Designing a minibinder against the Clp R domain of ClpB

The target is the Clp R domain of the chaperone ClpB from Chlamydia trachomatis serovar D. The binding site spans two helical stretches, the amino terminus and nearby loops, and has a hydrophobic center bordered by charged side chains.

Target sequence: MEKFSDAVSEALEKAFELAKNSKHSYVTENHLLKSLLQNPGSLFCLVIKDVHGNLGLLTSAVDDALRREPTVVEGTAVASPSPSLQQLLLNAHQEARSMGDEYLSGDHLLLAFWRSTKEPFASWRKTVKTTSEALKELITKLRQG

Starting binder, 63 residues: MLTKEERLELFKKLYPGSPELAKKFEESLNKNELDDDTYIIFFELFGIFYEEEMKNKKKKKKQ

Predicted starting complex, target first:
């Protein structure tokens, strides 16, 4: 049954809490991205720093996107995974399978974000000149386990 | 390999406290062609959100 690493499960829990506290009806990939960015010591953030990505700019863009997310009035349904979050996780699972890994971890999420068409990450990542293969190599060197 | 209907029934039996999440899970199954391995990704995702929802209802009631 367990397909997510503990770190990914925790990030998804935090993304749910963010959506609930913000009165958003969807937990989106941007809610997940916000929770990942709140851990600057994570592999996700360390890899971005290593490729000279501007984390401050990304954080500001994500906050703006979340501020624009439609809020719900009282009595609406419980927050649920958005189509964009579902697609991100399917793509991350495909990355895990291609790497021969059993668990979906933060490094697979980063690779999935690097291929995402959703804003603001898609536009922001174009300011960083790297390939998915280069990121996989870097992730392998930074993460020993 | 479980059918879509069997997957939904299993979800409802394991996570009976949120008809709303079960409905959203069904919608996701209808929109996606999932093999058994990828179905488990969605099952776990919705399960995490179910558990967080139940934490929020803890002091008032359980299902």
């Amino acid at each position: 049954m367990e397909k997510f690493s503990d770190a990914v499960s925790e990030a998804l829990e935090k993304a749910f809490e963010l959506a609930k506290n913000s009165k958003h009806s969807y937990v989106t990939e941007n809610h997940l991205l916000k929770s990942l960015l709140q851990n600057p010591g994570s592999l996700f953030c360390l890899v971005i720093k290593d490729v000279h990505g501007n984390l401050g700019l990304l954080t500001s863009a994500v906050d703006d996107a979340l501020r624009r997310e439609p809020t719900v009035v009282e009595g609406t349904a419980v927050a649920s995974p958005s189509p964009s979050l579902q697609q991100l996780l399917l793509n991350a699972h495909q990355e895990a399978r291609s790497m021969g890994d059993e668990y979906l971890s933060g490094d697979h999420l980063l690779l999935a974000f690097w291929r995402s068409t959703k804003e603001p990450f898609a536009s922001w990542r174009k300011t960083v000149k790297t390939t998915s293969e280069a990121l996989k190599e870097l992730i392998t060197k930074l993460r020993q386990g | 390999m479980l059918t879509k209907e069997e997957r939904l029934e299993l979800f409802k039996k394991l996570y009976p406290g949120s008809p709303e999440l079960a409905k959203k899970f069904e919608e996701s199954l209808n929109k996606n062609e999932l093999d058994d391995d990828t179905y488990i990704i969605f099952f776990e995702l919705f399960g995490i959100f179910y558990e967080e929802e139940m934490k929020n209802k803890k002091k008032k009631k359980k299902q």

Every structure and binding outcome described here comes from computational prediction, and none has been measured.

The starting binder makes most of its contacts through helix 3. Its Ile41, Leu45, Ile48 and Phe49 cover a patch that includes target Phe4, Leu12, Phe16, Pro81 and Leu89, while helix 2 rests against target Val78 and Ser80. Substitutions always refer to the binder, and each variant is built on and compared with the working design, the best one up to that point.

1. What follows from E52K, a charge reversal in helix 3? Predicted binding is about the same, so the starting design stays. Glu52 lies against target Glu13 and Phe16, with its negative charge near both Glu13 and Glu17. Lysine keeps the Phe16 contact and forms a salt bridge with Glu17. That pairing looks helpful, but losses elsewhere, including binder Thr38 against target Leu90, may offset it.

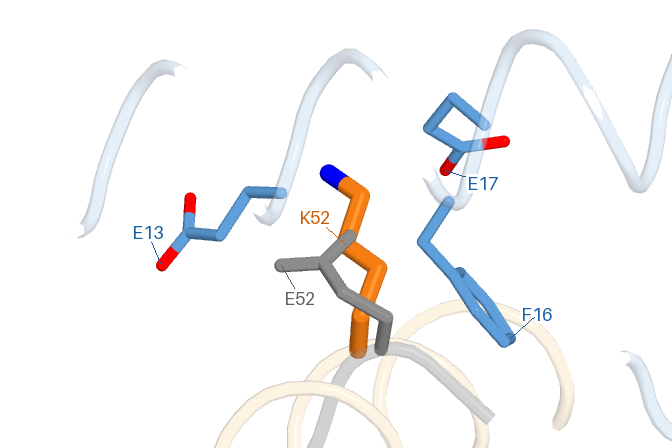
E52K beside target Glu13, Phe16 and Glu17, with the old side chain in gray, the new one in orange and target residues in blue. Only one of the repeated predictions is pictured each time, with dashes for its possible hydrogen bonds; the text follows the consensus of the predictions, so the two can differ.

2. How does L34D/T38I/F42L, in helix 3 and the preceding loop, fare? It is strongly disfavored by the calculation and is dropped. All three original residues touch target Leu90, and Phe42 also meets Gln86. The variant cannot be placed reliably on the target, so its contacts are unknown. Putting a charged aspartate beside a leucine could be costly, but no substitution can be singled out.

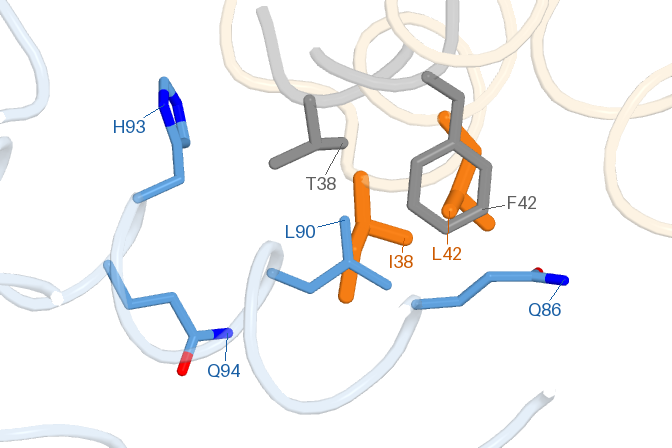
F42L and T38I with target Gln86, Leu90, His93 and Gln94.

3. What does E52Q, an exchange of acid for amide, do? It is predicted to strengthen binding and enters the working design. Glutamine still lies against target Glu13 and Phe16, and now hydrogen-bonds to Glu17. Relief of charge repulsion may contribute, although lysine also removes the negative charge and brings no gain, so the fit of the side chain probably matters too.

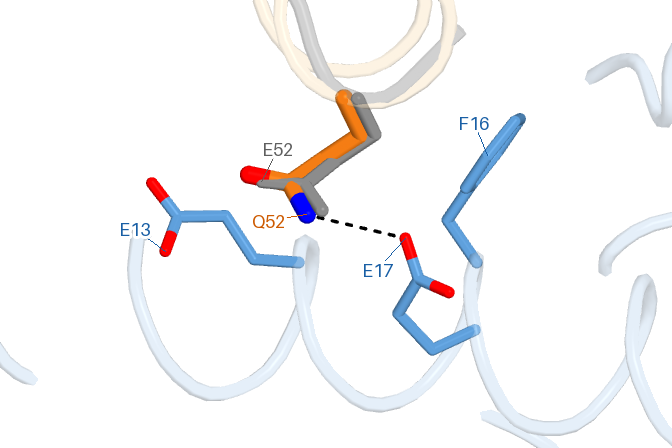
E52Q with target Glu13, Phe16 and Glu17.

4. What happens when I41Y/N56H puts two rings into helix 3? The pair is expected to reduce affinity and is not kept. Ile41 contacts target Phe4, Leu89, Leu90 and His93, whereas tyrosine trades those two leucines for Lys3 and Leu104. His56 preserves the asparagine's hydrogen bond to target Glu17 and also reaches Lys20. A bulky, more polar tyrosine fitting the hydrophobic patch poorly is a plausible cause, though it is not tested alone.

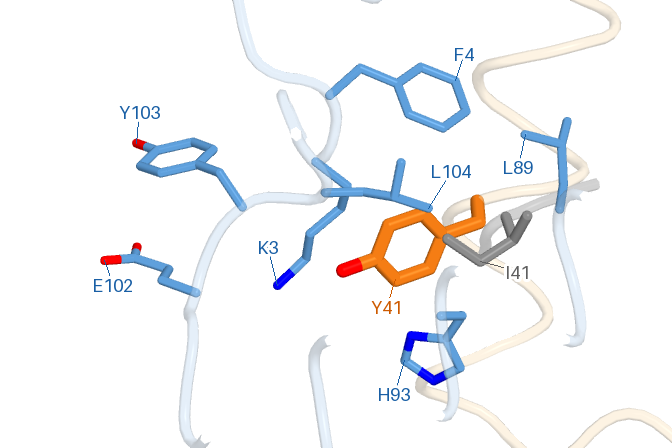
I41Y among target Lys3, Phe4, Leu89, His93 and Leu104.

5. How does F11Y/F42L/N56F, spanning helices 1 and 3, compare? The calculation favors it, and all three substitutions are carried forward. Position 11 has no lasting contact with the target in either form. Leu42 keeps target Gln86 but gives up Leu90. Phe56 exchanges a hydrogen bond to target Glu17 for packing against Lys20, whose long aliphatic stem can suit a ring. Binder Glu53 also gains a salt bridge to that lysine, while Gln52 loses its hydrogen bond. The credit cannot be divided, but F42L is evidently tolerated here.

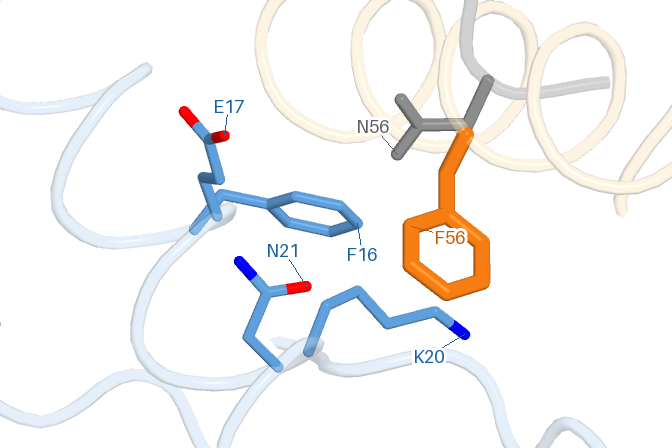
N56F with target Phe16, Glu17, Lys20 and Asn21.

6. What comes of D35Q/I40Q/I41L, around the start of helix 3? It is predicted to weaken binding greatly and is discarded. Neutral Gln35 cannot keep the aspartate's salt bridge to target Arg97. Position 40 moves from target Lys3 to Glu2, and Leu41 retains Phe4 and His93 but exchanges Lys3 and Leu90 for Leu104. Binder helix 2 also loses contacts with target Val78 and Ser80, suggesting a broader shift in how the binder sits.

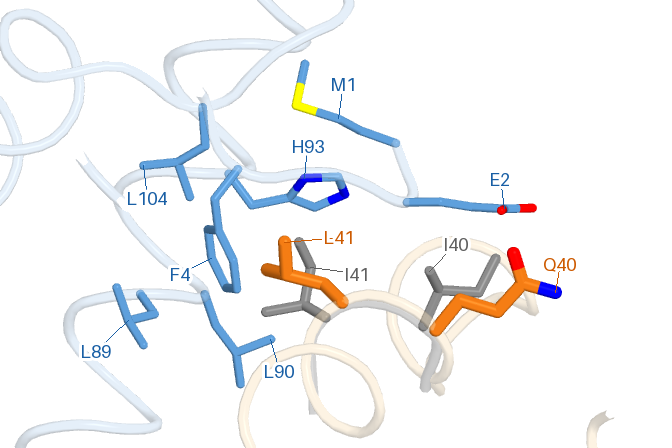
I41L and I40Q with target Glu2, Phe4, Leu90, His93 and Leu104.

7. Does D37E/K57R, which preserves both charges in helix 3, make a difference? It is expected to enhance affinity and becomes the working design. Asp37 forms salt bridges with target Lys3 and Arg97. The longer glutamate keeps the Arg97 bridge, loses the other and adds a hydrogen bond to target His93. Lys57 has no stable contact, and arginine only grazes target Val78. These modest changes do not reveal which substitution is responsible.

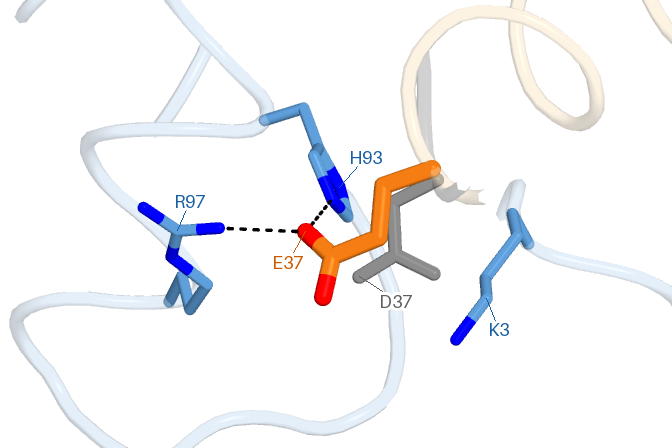
D37E with target Lys3, His93 and Arg97.

8. What is the effect of N32V/K62N, in a loop and near the binder's end? Expected affinity is essentially unchanged, and neither substitution is adopted. Asn32 brushes target Gln86, Gln87 and Leu90, while valine brushes only Leu90. Position 62 makes no persistent contact either way. Both positions seem too peripheral for these substitutions to matter.

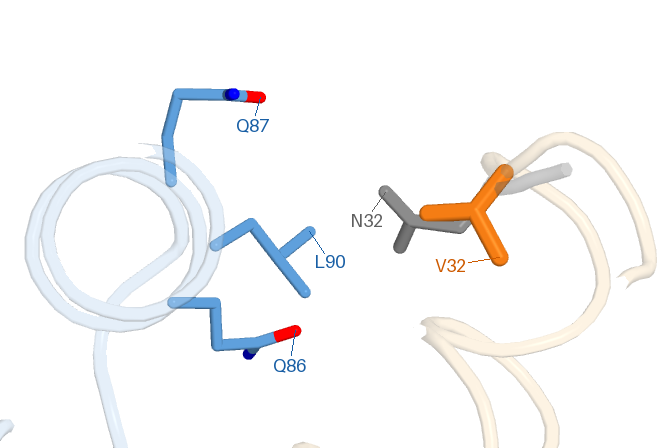
N32V with target Gln86, Gln87 and Leu90.

9. How does the calculation treat E37D/F56Y in helix 3? The variant is neither favored nor disfavored, so the working design stands. Asp37 holds target His93 and Arg97 as glutamate does, and regains the bridge to Lys3. Tyr56 lies on target Lys20 just as phenylalanine does. Either acid and either ring appear acceptable, which cautions against crediting D37E alone for the gain in variant 7.

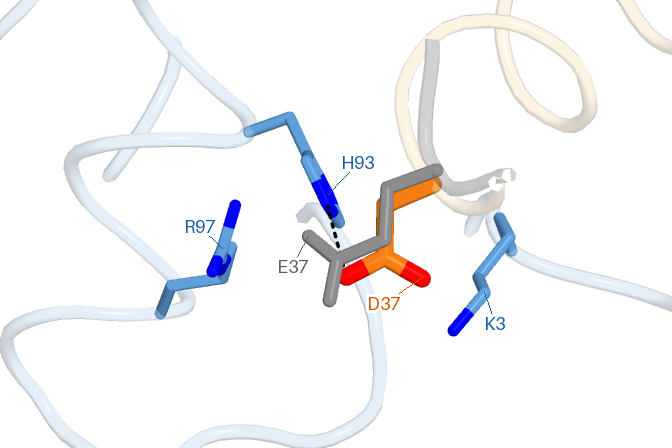
E37D with target Lys3, His93 and Arg97.

10. What results from E5K/T38I/I40E, in helices 1 and 3? The combination is expected to reduce affinity sharply and is set aside. Position 5 has no regular target contact before or after, and Ile38 touches target Leu90 as threonine does. Glu40 replaces packing against target Lys3 with a salt bridge. Binder helix 2 loses contacts with target Val78 and Ser80, while binder Tyr11 and Tyr15 engage that loop. The new charge pair apparently cannot compensate for the other changes.

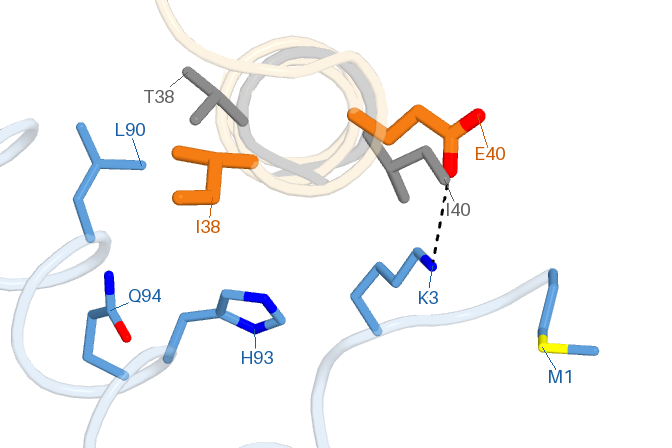
T38I and I40E with target Met1, Lys3, Leu90, His93 and Gln94.

11. What if E37D/Q52E/F56N restores three starting residues? Predicted binding hardly moves, and the working design is retained. Asp37 keeps the bridge to target Arg97, Glu52 again sits near the acidic Glu13 and Glu17, and Asn56 leaves Lys20 to hydrogen-bond with Glu17. The contacts do not explain why undoing the earlier E52Q gain carries no clear cost in this combination.

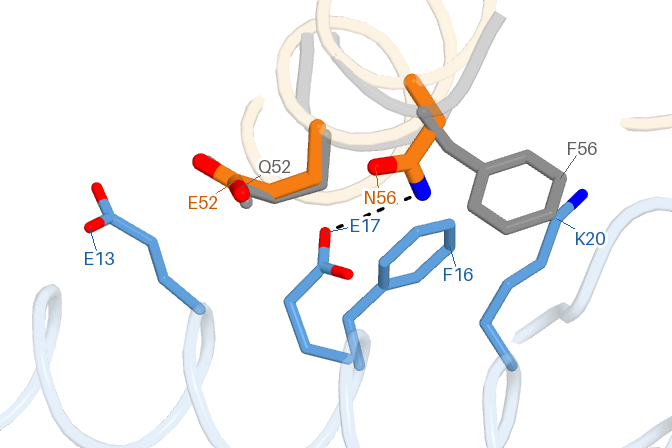
Q52E and F56N with target Glu13, Phe16, Glu17 and Lys20.

12. What does shortening two helix 3 side chains with E37D/Q52A do? The calculation shows no clear preference, so nothing is carried forward. Asp37 still pairs with target Arg97, and Ala52 keeps target Phe16 but no longer reaches Glu13. Binder Lys55 forms a salt bridge with Glu13, possibly making up the difference. The glutamine's amide seems dispensable in this setting.

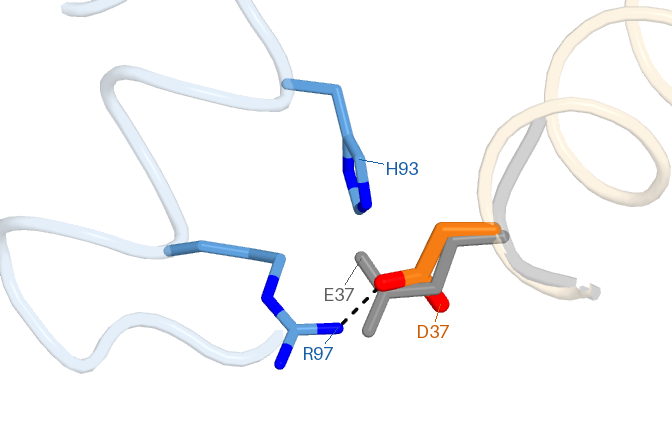
E37D with target His93 and Arg97.

13. How does G17K/T38I/I40E, in a loop and helix 3, turn out? It is predicted to weaken binding substantially and is rejected. Neither residue at position 17 contacts the target consistently. Ile38 stays on target Leu90, and Glu40 keeps the packing against Lys3 while adding a salt bridge. Binder Lys24 switches its hydrogen bond from target Tyr26 to Ser80. These contacts hardly account for so large a drop, but the parallel with variant 10 implicates T38I, I40E or both.

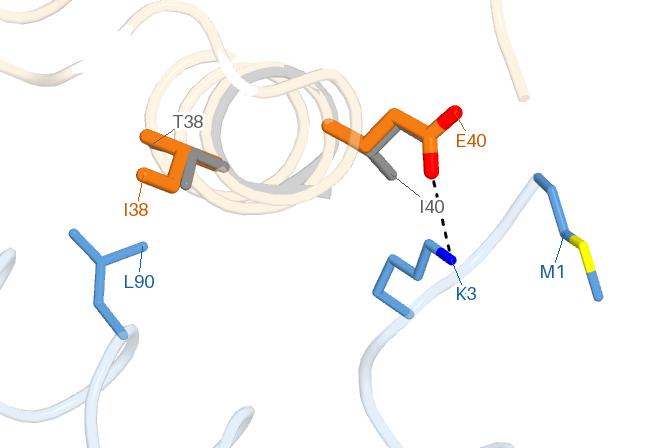
I40E and T38I with target Met1, Lys3 and Leu90.

14. What happens when E53Q removes a charge from helix 3? It is disfavored by the calculation, and Glu53 stays. Glutamine keeps the contact with target Val78 and adds one with Phe16, but loses the salt bridge to Lys20. Because this is the only substitution, the charge pair probably matters, although binder Lys24 also loses its hydrogen bond to target Tyr26.

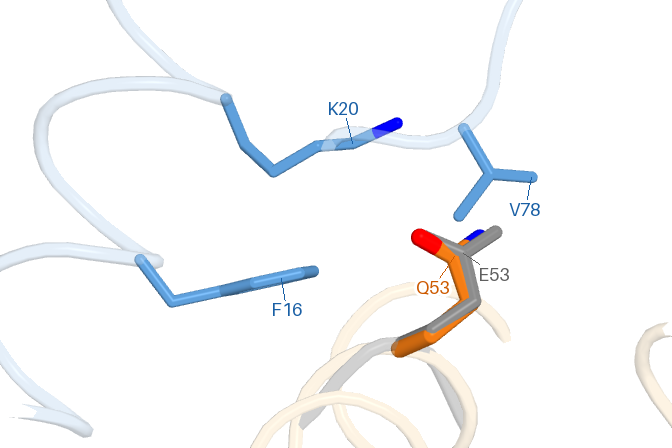
E53Q with target Phe16, Lys20 and Val78.

The best design overall is variant 7, which carries F11Y/D37E/F42L/E52Q/N56F/K57R relative to the start. It is predicted to bind far better than the starting binder, and its interface is modelled with confidence.

Final sequence: MLTKEERLELYKKLYPGSPELAKKFEESLNKNELDDETYIILFELFGIFYEQEMKFRKKKKKQ

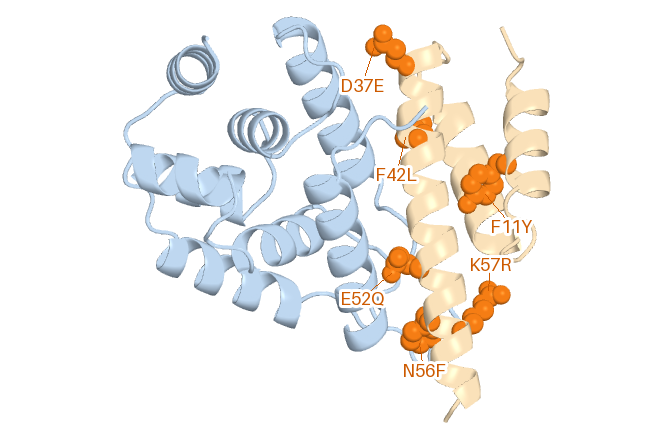
The whole final complex, with the target in pale blue, the binder in pale orange and side chains that differ from the start as orange spheres.

For this target, the predictions favor a helix with a hydrophobic face, in which binder Ile41, Leu45, Phe46, Ile48 and Phe49 cover target Phe4, Leu12, Phe16, Pro81 and Leu89. Of these binder positions only 41 is varied, so the case for the others rests on contacts. The same is true of binder Glu44, which hydrogen-bonds to the backbone of target Lys3 and Phe4, and of helix 2 against target Val78 and Ser80.

At the edges, the favored pattern has glutamate at binder position 53 facing target Lys20 and either acid at 37 facing target Arg97. Position 52 is permissive, although glutamine helps in one setting. A ring at 56 suits Lys20 without appearing essential, and leucine is acceptable at 42. The predictions favor keeping Thr38, Ile40 and Ile41, along with the loop residues Leu34 and Asp35. They argue against isoleucine at 38, polar or acidic residues at 40, and tyrosine or leucine at 41, with the caution that each is tested only alongside other substitutions.